# Designing a minibinder against an Anaerolineae response regulator

A lysine sits in a loop of this target, just ahead of a proline and close to a group of acidic side chains. Beside it runs a helix that exposes hydrophobic residues and arginines. The target is a two-component system response regulator from Anaerolineae, and the binder is a helical protein of 64 residues. Nothing here rests on an affinity measurement: the structures and binding outcomes are all predictions.

Target sequence: MVHDMAPVKPISVLYIEDNFINVRLVRRMLRQTTYEVAWAESVQAGIDAALDEHPDIFILDMHIPEVSGYDALKLIKEDDALKRIPVIVLTADPSEILREKCVALGVDDYQFKPVSRQRLLQSLNQISKKRA

Starting binder: VSSGITVDELYYPIQLFAIAVDELQKELGAKEARRRYPKAFERFEELFKELGRLEEEARRRAAQ

In silico complex, binder last:
């Protein structure tokens, strides 16, 4: 079975997003890929899960109640255990100022919703290429 | 070969609907949004179930 992808180790993606509808969509987009999506519904839950499970990639929404996604990004980049984990921002917020601030903090990609499956996979594949 | 929209092509318009629901809930609050537009929320769940049905059908065809 030359093209059997089942033995390939999954790449762990932690999606910090308060709206489970968005998580359901991303999980479906990434079906039959090496990417497995875990969900954290808040920034605090996401940080706690990341310290425990050490995901390979973050996907971060900027619209999270209480603690903004920008504040979440700062927390990730300030933590010695988390700061090396690449971050993709995926947001419906059109603010260019927010985008520029996130880029200055070193996000690995910044994507506006709606995003195509192809575009999302391109971002994830580019980030994970450095592992091969 | 089917001439219809692929399952992958359905993700885009469903995302647009999910974004609209998020904006509505931000503007009105979740309770008021659901109270004012109950059929829209019901319709969204029906669309998501239909997406799941189409994905299952595509999977069965690929397995044959």
């Amino acid at each position: 079975m030359v093209h059997d992808m089942a033995p390939v180790k999954p790449i762990s993606v932690l999606y910090i997003e308060d709206n489970f509808i968005n998580v359901r969509l991303v999980r479906r987009m990434l079906r039959q890929t090496t990417y497995e999506v875990a969900w954290a519904e808040s920034v605090q839950a996401g940080i706690d899960a990341a310290l425990d499970e050490h995901p390979d990639i973050f996907i971060l929404d900027m619209h999270i109640p209480e603690v903004s996604g920008y504040d979440a990004l700062k927390l990730i980049k300030e933590d010695d255990a988390l700061k090396r984990i690449p971050v993709i921002v995926l947001t419906a917020d059109p603010s260019e100022i927010l985008r520029e601030k996130c880029v200055a903090l070193g996000v690995d990609d910044y994507q506006f919703k709606p995003v195509s499956r192809q575009r999302l996979l391109q971002s994830l594949n580019q980030i994970s290429k450095k592992r091969a | 070969v089917s001439s219809g929209i692929t399952v992958d092509e359905l993700y885009y318009p469903i995302q647009l609907f999910a974004i609209a629901v998020d904006e509505l809930q931000k503007e009105l609050g979740a309770k008021e949004a659901r109270r004012r537009y109950p059929k829209a929320f019901e319709r969204f769940e029906e669309l998501f179930k239909e997406l799941g049905r189409l994905e299952e059908e595509a999977r069965r065809r690929a397995a044959q």

The binder meets the target mainly through its first and third helices. Each mutant is made from the best design so far, the incumbent, and compared with it.

## Tyr11→Glu and Ile19→Arg

In the binder's first helix, Tyr11 lies against target Arg28 and Met29 and hydrogen bonds to the Arg28 backbone, while Ile19 touches target Ala92 and Lys113. With both replaced, predicted binding is essentially unaffected. Glu11 forms a salt bridge with target Arg117, and Arg19 finds no steady partner. New charge pairing may offset the lost packing. The starting design stays.

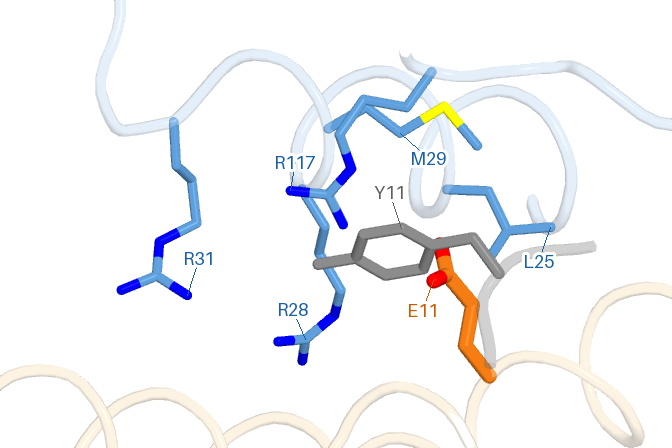
Tyr11→Glu near target Arg28, Met29 and Arg117, with the old side chain gray, the new one orange and target residues blue. The close-ups each come from a single predicted structure, whose polar contacts are dashed; only those that persist from model to model count as bonds in the text.

## Ala33→Val and Arg59→Glu

Binder Ala33, in the second helix, has no steady target contact. Arg59, in the third, sits near the like charge of target Arg31. According to the prediction, this mutant binds better than the incumbent. Glu59 makes a salt bridge with Arg31 and both touches and hydrogen bonds to target Gln32, while Val33 stays out of contact. Turning repulsion into attraction is the likely reason, though neither replacement is tested alone. Both are carried forward.

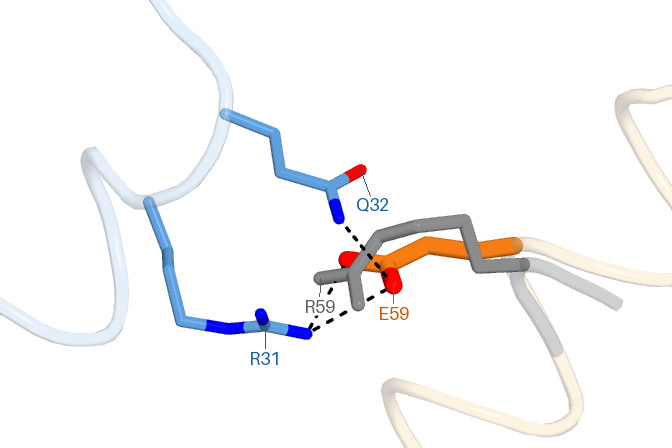
Arg59→Glu with target Arg31 and Gln32, the old binder laid onto the new pose.

## Tyr11→Met and Phe48→Gln

Binder Tyr11 now rests on target Leu25, Met29 and Arg117, and Phe48, in the third helix, covers target Arg24, Leu25 and Arg28. Predicted binding is weaker than the incumbent's. The mutant cannot be placed reliably on the target, so its contacts are unknown. Removing two rings from around Leu25 plausibly costs packing, and neither replacement is kept.

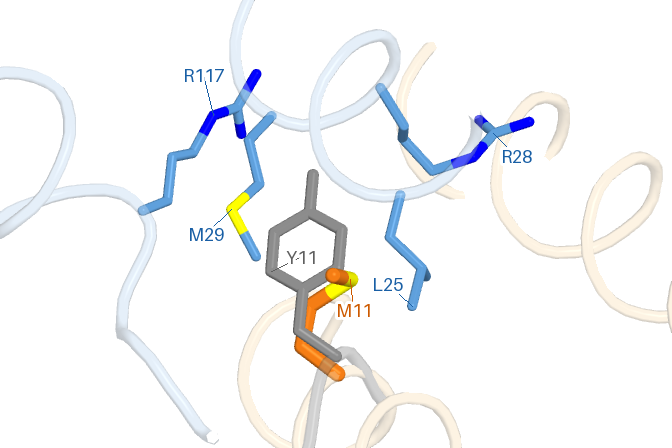
Tyr11→Met with target Leu25, Arg28, Met29 and Arg117.

## Gln15→Leu and Phe41→Tyr

Binder Gln15, in the first helix, touches target Leu25 and Pro114 and hydrogen bonds to the Val115 backbone. Phe41, in the third, only grazes target Ile21. What this pair does, basically, is boost predicted binding. Tyr41 settles against target Phe20 and Ile21, and binder Asp22 gains a salt bridge with target Lys113. Leu15 keeps only the Leu25 contact, so the tyrosine looks the likelier contributor, but the two are not separated. This becomes the incumbent.

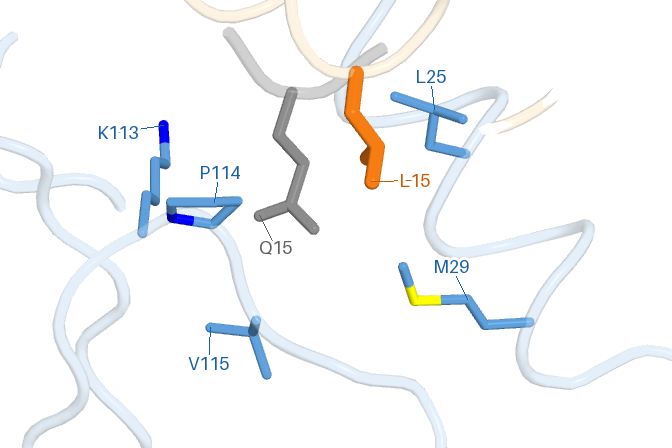
Gln15→Leu with target Leu25, Met29, Pro114 and Val115.

## Ala18→Gly

Binder Ala18, midway along the first helix, makes a backbone hydrogen bond with target Asn19. The mutant's computed binding seems weaker than the incumbent's. Gly18 keeps that bond, although binder Gln25 loses one to the backbone of target Asp18. Glycine may loosen the helix, which contacts alone would not reveal. Alanine stays.

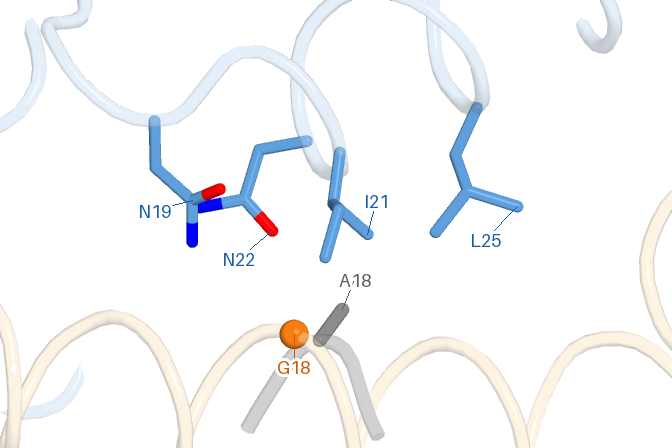
Ala18→Gly with target Asn19, Ile21, Asn22 and Leu25.

## Asp22→Tyr

One turn further along, binder Asp22 hydrogen bonds to target Asn19 and Asn22 and pairs with Lys113, despite the nearby negative charge of target Glu17. With tyrosine here, predicted binding suffers badly, and no trustworthy pose emerges. A bulky, neutral ring probably cannot stand in for a small carboxylate serving three polar partners. The replacement is dropped.

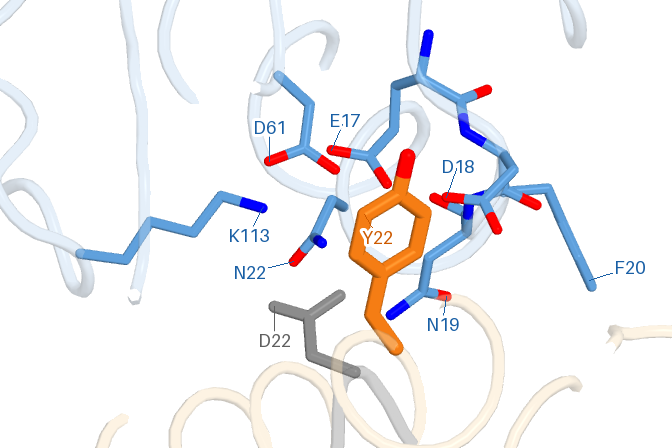
Asp22→Tyr, laid onto the earlier design's pose, with target Glu17, Asn19, Asn22 and Lys113.

## Ile14→Tyr and Phe48→Glu

Binder Ile14, in the first helix, leans on target Leu25, and Phe48 on target Arg24 and Arg28. The prediction has this mutant binding far worse than the incumbent, with no dependable placement. Glutamate might seem a natural partner for arginines, but their long side chains also offer surface for a ring to lie on. Losing that packing, crowding at position 14, or both could be responsible. Neither replacement is kept.

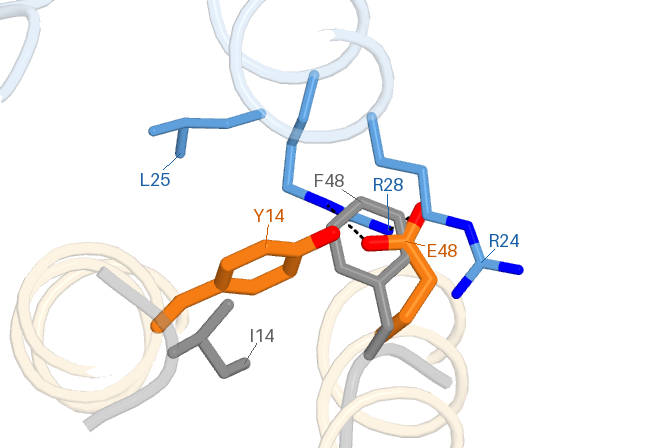
Phe48→Glu and Ile14→Tyr with target Arg24, Leu25 and Arg28.

## Glu45→Phe

Binder Glu45, in the third helix, forms a salt bridge with target Arg24. The phenylalanine mutant's modelled binding is weaker than the incumbent's. Phe45 reaches target Phe20 instead, but that aromatic contact apparently does not repay the lost charge pair. Glutamate stays.

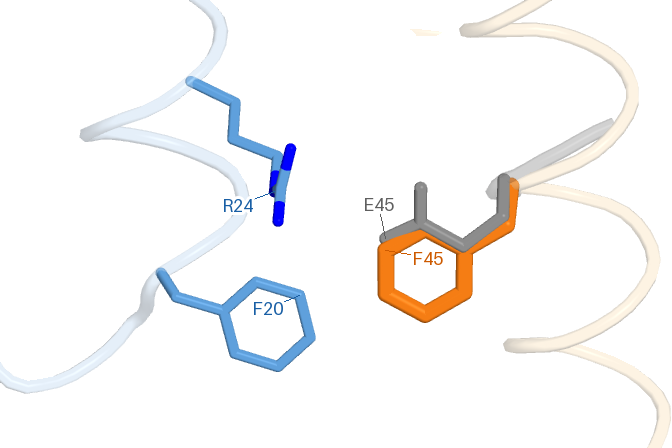
Glu45→Phe with target Phe20 and Arg24.

## Asp22→Ala

This replacement removes the binder carboxylate that engages target Asn19, Asn22 and Lys113, without adding bulk. What it does is sharply reduce predicted binding, again leaving the pose uncertain. Since a small and a large substitute both fare badly, the missing polar network is a better explanation than crowding alone. Asp22 is retained.

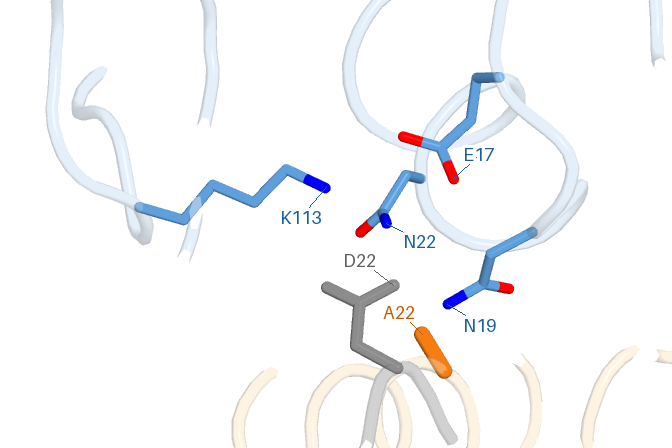
Asp22→Ala, laid onto the earlier design's pose, with target Glu17, Asn19, Asn22 and Lys113.

## Leu15→Asn

Binder Leu15 touches only target Leu25. With asparagine, predicted binding seems far stronger than the incumbent's. Asn15 keeps Leu25, adds target Pro114 and Val115, and restores the Val115 backbone hydrogen bond that glutamine made. Nearby, binder Val7 gains target Arg117 and Asp8 hydrogen bonds to target Ser116. A short amide likely satisfies the loop's backbone while letting the helix sit close. Asn15 is carried forward.

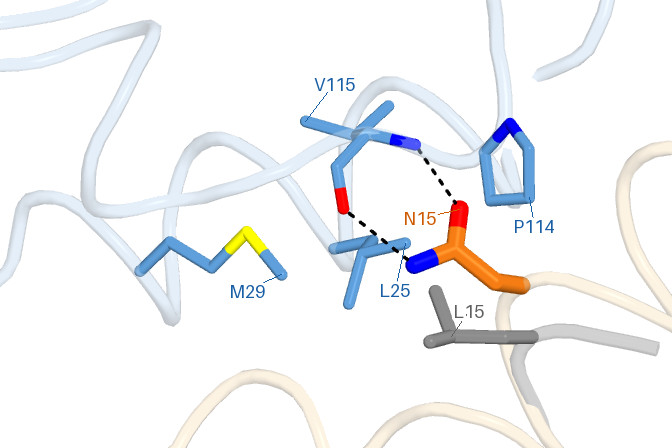
Leu15→Asn with target Leu25, Met29, Pro114 and Val115.

## Lys26→Ala and Arg34→Lys

Binder Lys26, late in the first helix, rests on target His63, and Arg34, in the second, on target Phe20. As for this pair, predicted binding is about unchanged. Ala26 hardly reaches His63, while Lys34 still lies against Phe20. This suggests that the His63 contact is peripheral and that either long basic residue serves at 34. The incumbent stands.

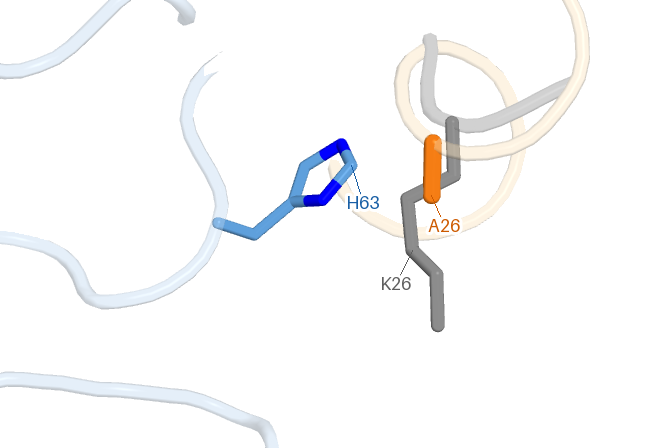
Lys26→Ala with target His63.

## Asp8→Glu and Asn15→Leu

Binder Asp8, early in the first helix, hydrogen bonds to target Ser116 and the Arg117 backbone, and Asn15 to the backbone of target Val115. According to the prediction, the mutant binds much worse than the incumbent. Glu8 has no lasting contact, and Leu15 touches target Leu25 and Pro114 without the hydrogen bond. Leucine already trailed asparagine here, so the separate cost of Glu8 is unclear. Both are discarded.

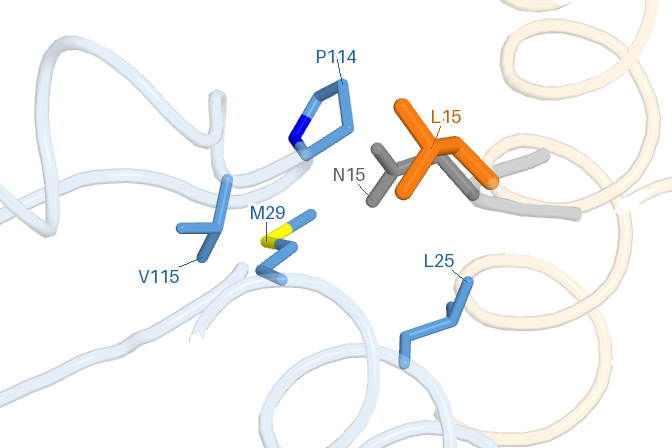
Asn15→Leu with target Leu25, Met29, Pro114 and Val115.

## Asn15→Tyr

Here only binder Asn15, which lies against target Leu25, Pro114 and Val115, is replaced. Computed binding is far weaker than the incumbent's. Tyr15 touches more of the target, adding Met29 and Lys113, but the Val115 hydrogen bond disappears, as do binder Asp8's contacts with target Ser116. The ring probably props the helix away from the loop. Asparagine stays.

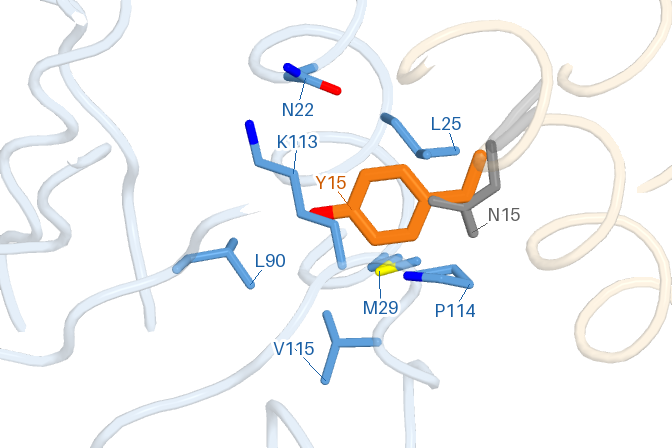
Asn15→Tyr with target Leu25, Met29, Lys113, Pro114 and Val115.

## Glu55→Leu and Glu56→Trp

In the binder's third helix, Glu55 forms salt bridges with target Arg28 and Arg31, and Glu56 with Arg28. Replacing both cuts predicted binding heavily. Leu55 just brushes Arg28, and Trp56 has no consistent contact. These exposed arginines appear to need countercharge that hydrophobic bulk cannot supply. Both glutamates stay.

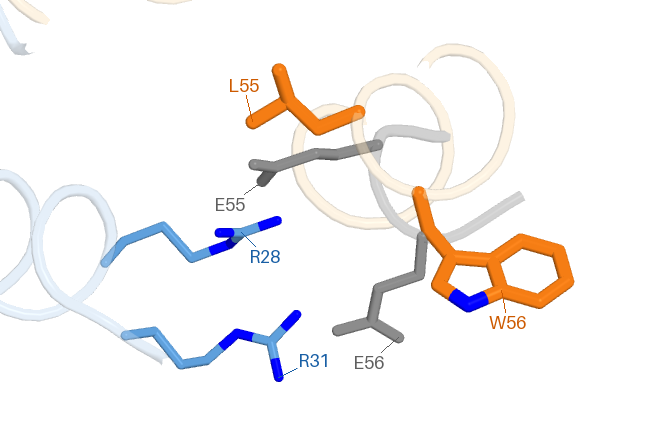
Glu55→Leu and Glu56→Trp with target Arg28 and Arg31.

## Phe44→Asn

Binder Phe44, in the third helix, lies across target Ile21 and Arg24. The mutant's predicted binding seems weaker than the incumbent's. Asn44 scarcely meets Ile21, and the distant contact between binder Asp8 and target Ser116 is lost. A small polar side chain likely leaves this hydrophobic patch poorly covered. Phenylalanine is retained.

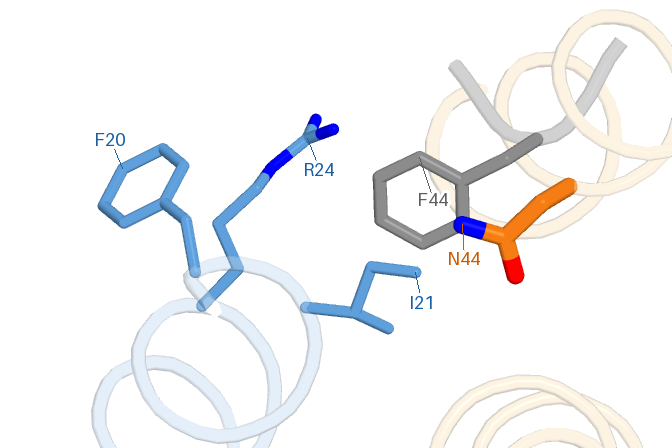
Phe44→Asn with target Phe20, Ile21 and Arg24.

## Arg34→Lys and Tyr41→Ser

Binder Arg34 and Tyr41 both touch target Phe20, and Tyr41 also covers target Ile21. For this pair, predicted binding suffers greatly. Neither new residue holds a steady contact. Lys34 was tolerated alongside Ala26, so losing the Tyr41 ring is the more probable cause, although serine is not tested alone. The incumbent stands.

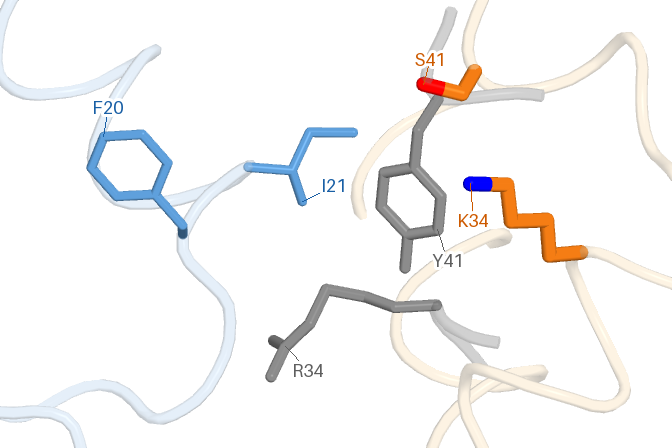
Tyr41→Ser and Arg34→Lys with target Phe20 and Ile21.

## Phe44→Tyr and Glu45→Ser

Binder Phe44 sits on target Ile21 and Arg24, and Glu45 pairs with Arg24. The mutant is predicted to bind far worse than the incumbent. Tyr44 adds target Phe20 and a hydrogen bond to Arg24, but Ser45 gives up the salt bridge, and binder Glu55 loses its own with target Arg31. Lost charge pairing would fit the Glu45→Phe result, though the tyrosine may share the cost. Neither is kept.

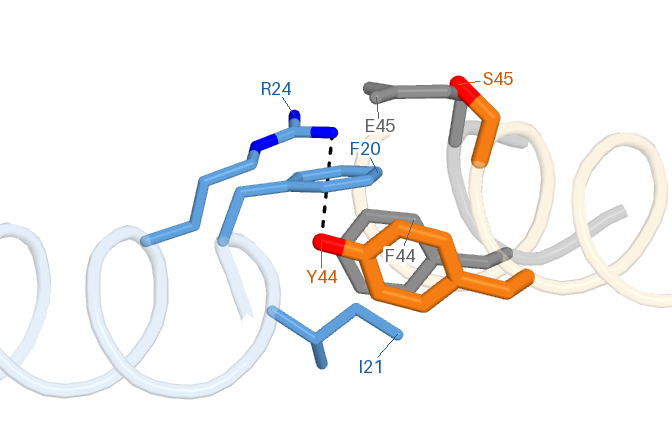
Phe44→Tyr and Glu45→Ser with target Phe20, Ile21 and Arg24.

## Asp8→Tyr and Asn15→Trp

Binder Asp8 and Asn15 hydrogen bond to the target stretch from Val115 to Arg117. With aromatics at both, modelled binding is much weaker than the incumbent's. Tyr8 only skims Arg117. Trp15 spreads over target Leu25, Val26, Met29 and Lys113 through Val115, but without the hydrogen bond. As with Tyr15, broader contact seems a poor trade for a close polar fit. Both are discarded.

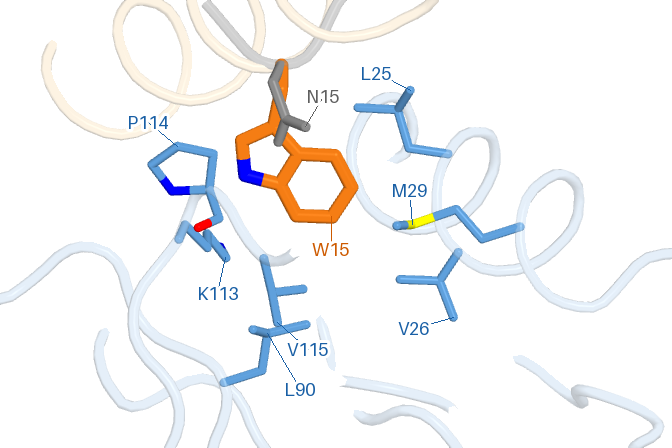
Asn15→Trp with target Leu25, Val26, Met29, Lys113, Pro114 and Val115.

## The resulting design

The best design is the Leu15→Asn mutant, which differs from the start by Gln15→Asn, Ala33→Val, Phe41→Tyr and Arg59→Glu. It is predicted to bind far better than the starting binder, with a confidently modelled interface.

Final binder: VSSGITVDELYYPINLFAIAVDELQKELGAKEVRRRYPKAYERFEELFKELGRLEEEAERRAAQ

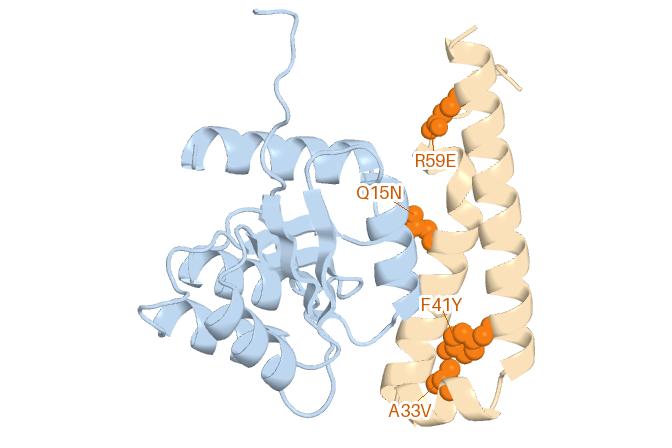
The whole final complex, target pale blue and binder pale orange, with side chains that differ from the start as orange spheres.

## What this target wants

The predictions favor short polar side chains at two places on the binder's first helix: Asp22 for target Asn19, Asn22 and Lys113, and Asn15 for the Val115 backbone. Asp8 appears to support them at target Ser116 and Arg117, though it is never replaced alone. Between Asn15 and Asp22, alanine suits position 18 better than glycine.

On the third helix, they favor rings at 41, 44 and 48 over target Phe20, Ile21, Leu25 and the neighboring arginine side chains, and glutamates at 45, 55, 56 and 59 facing target Arg24, Arg28 and Arg31. The single replacements at 44 and 45 give the cleanest evidence, while the rest comes from pairs. Binder positions 26 and 34 look more forgiving.

The things to avoid, on these predictions, are replacing Asp22, putting leucine or an aromatic at 15, swapping the third helix's rings for smaller polar residues, and trading its salt bridges for hydrophobic bulk.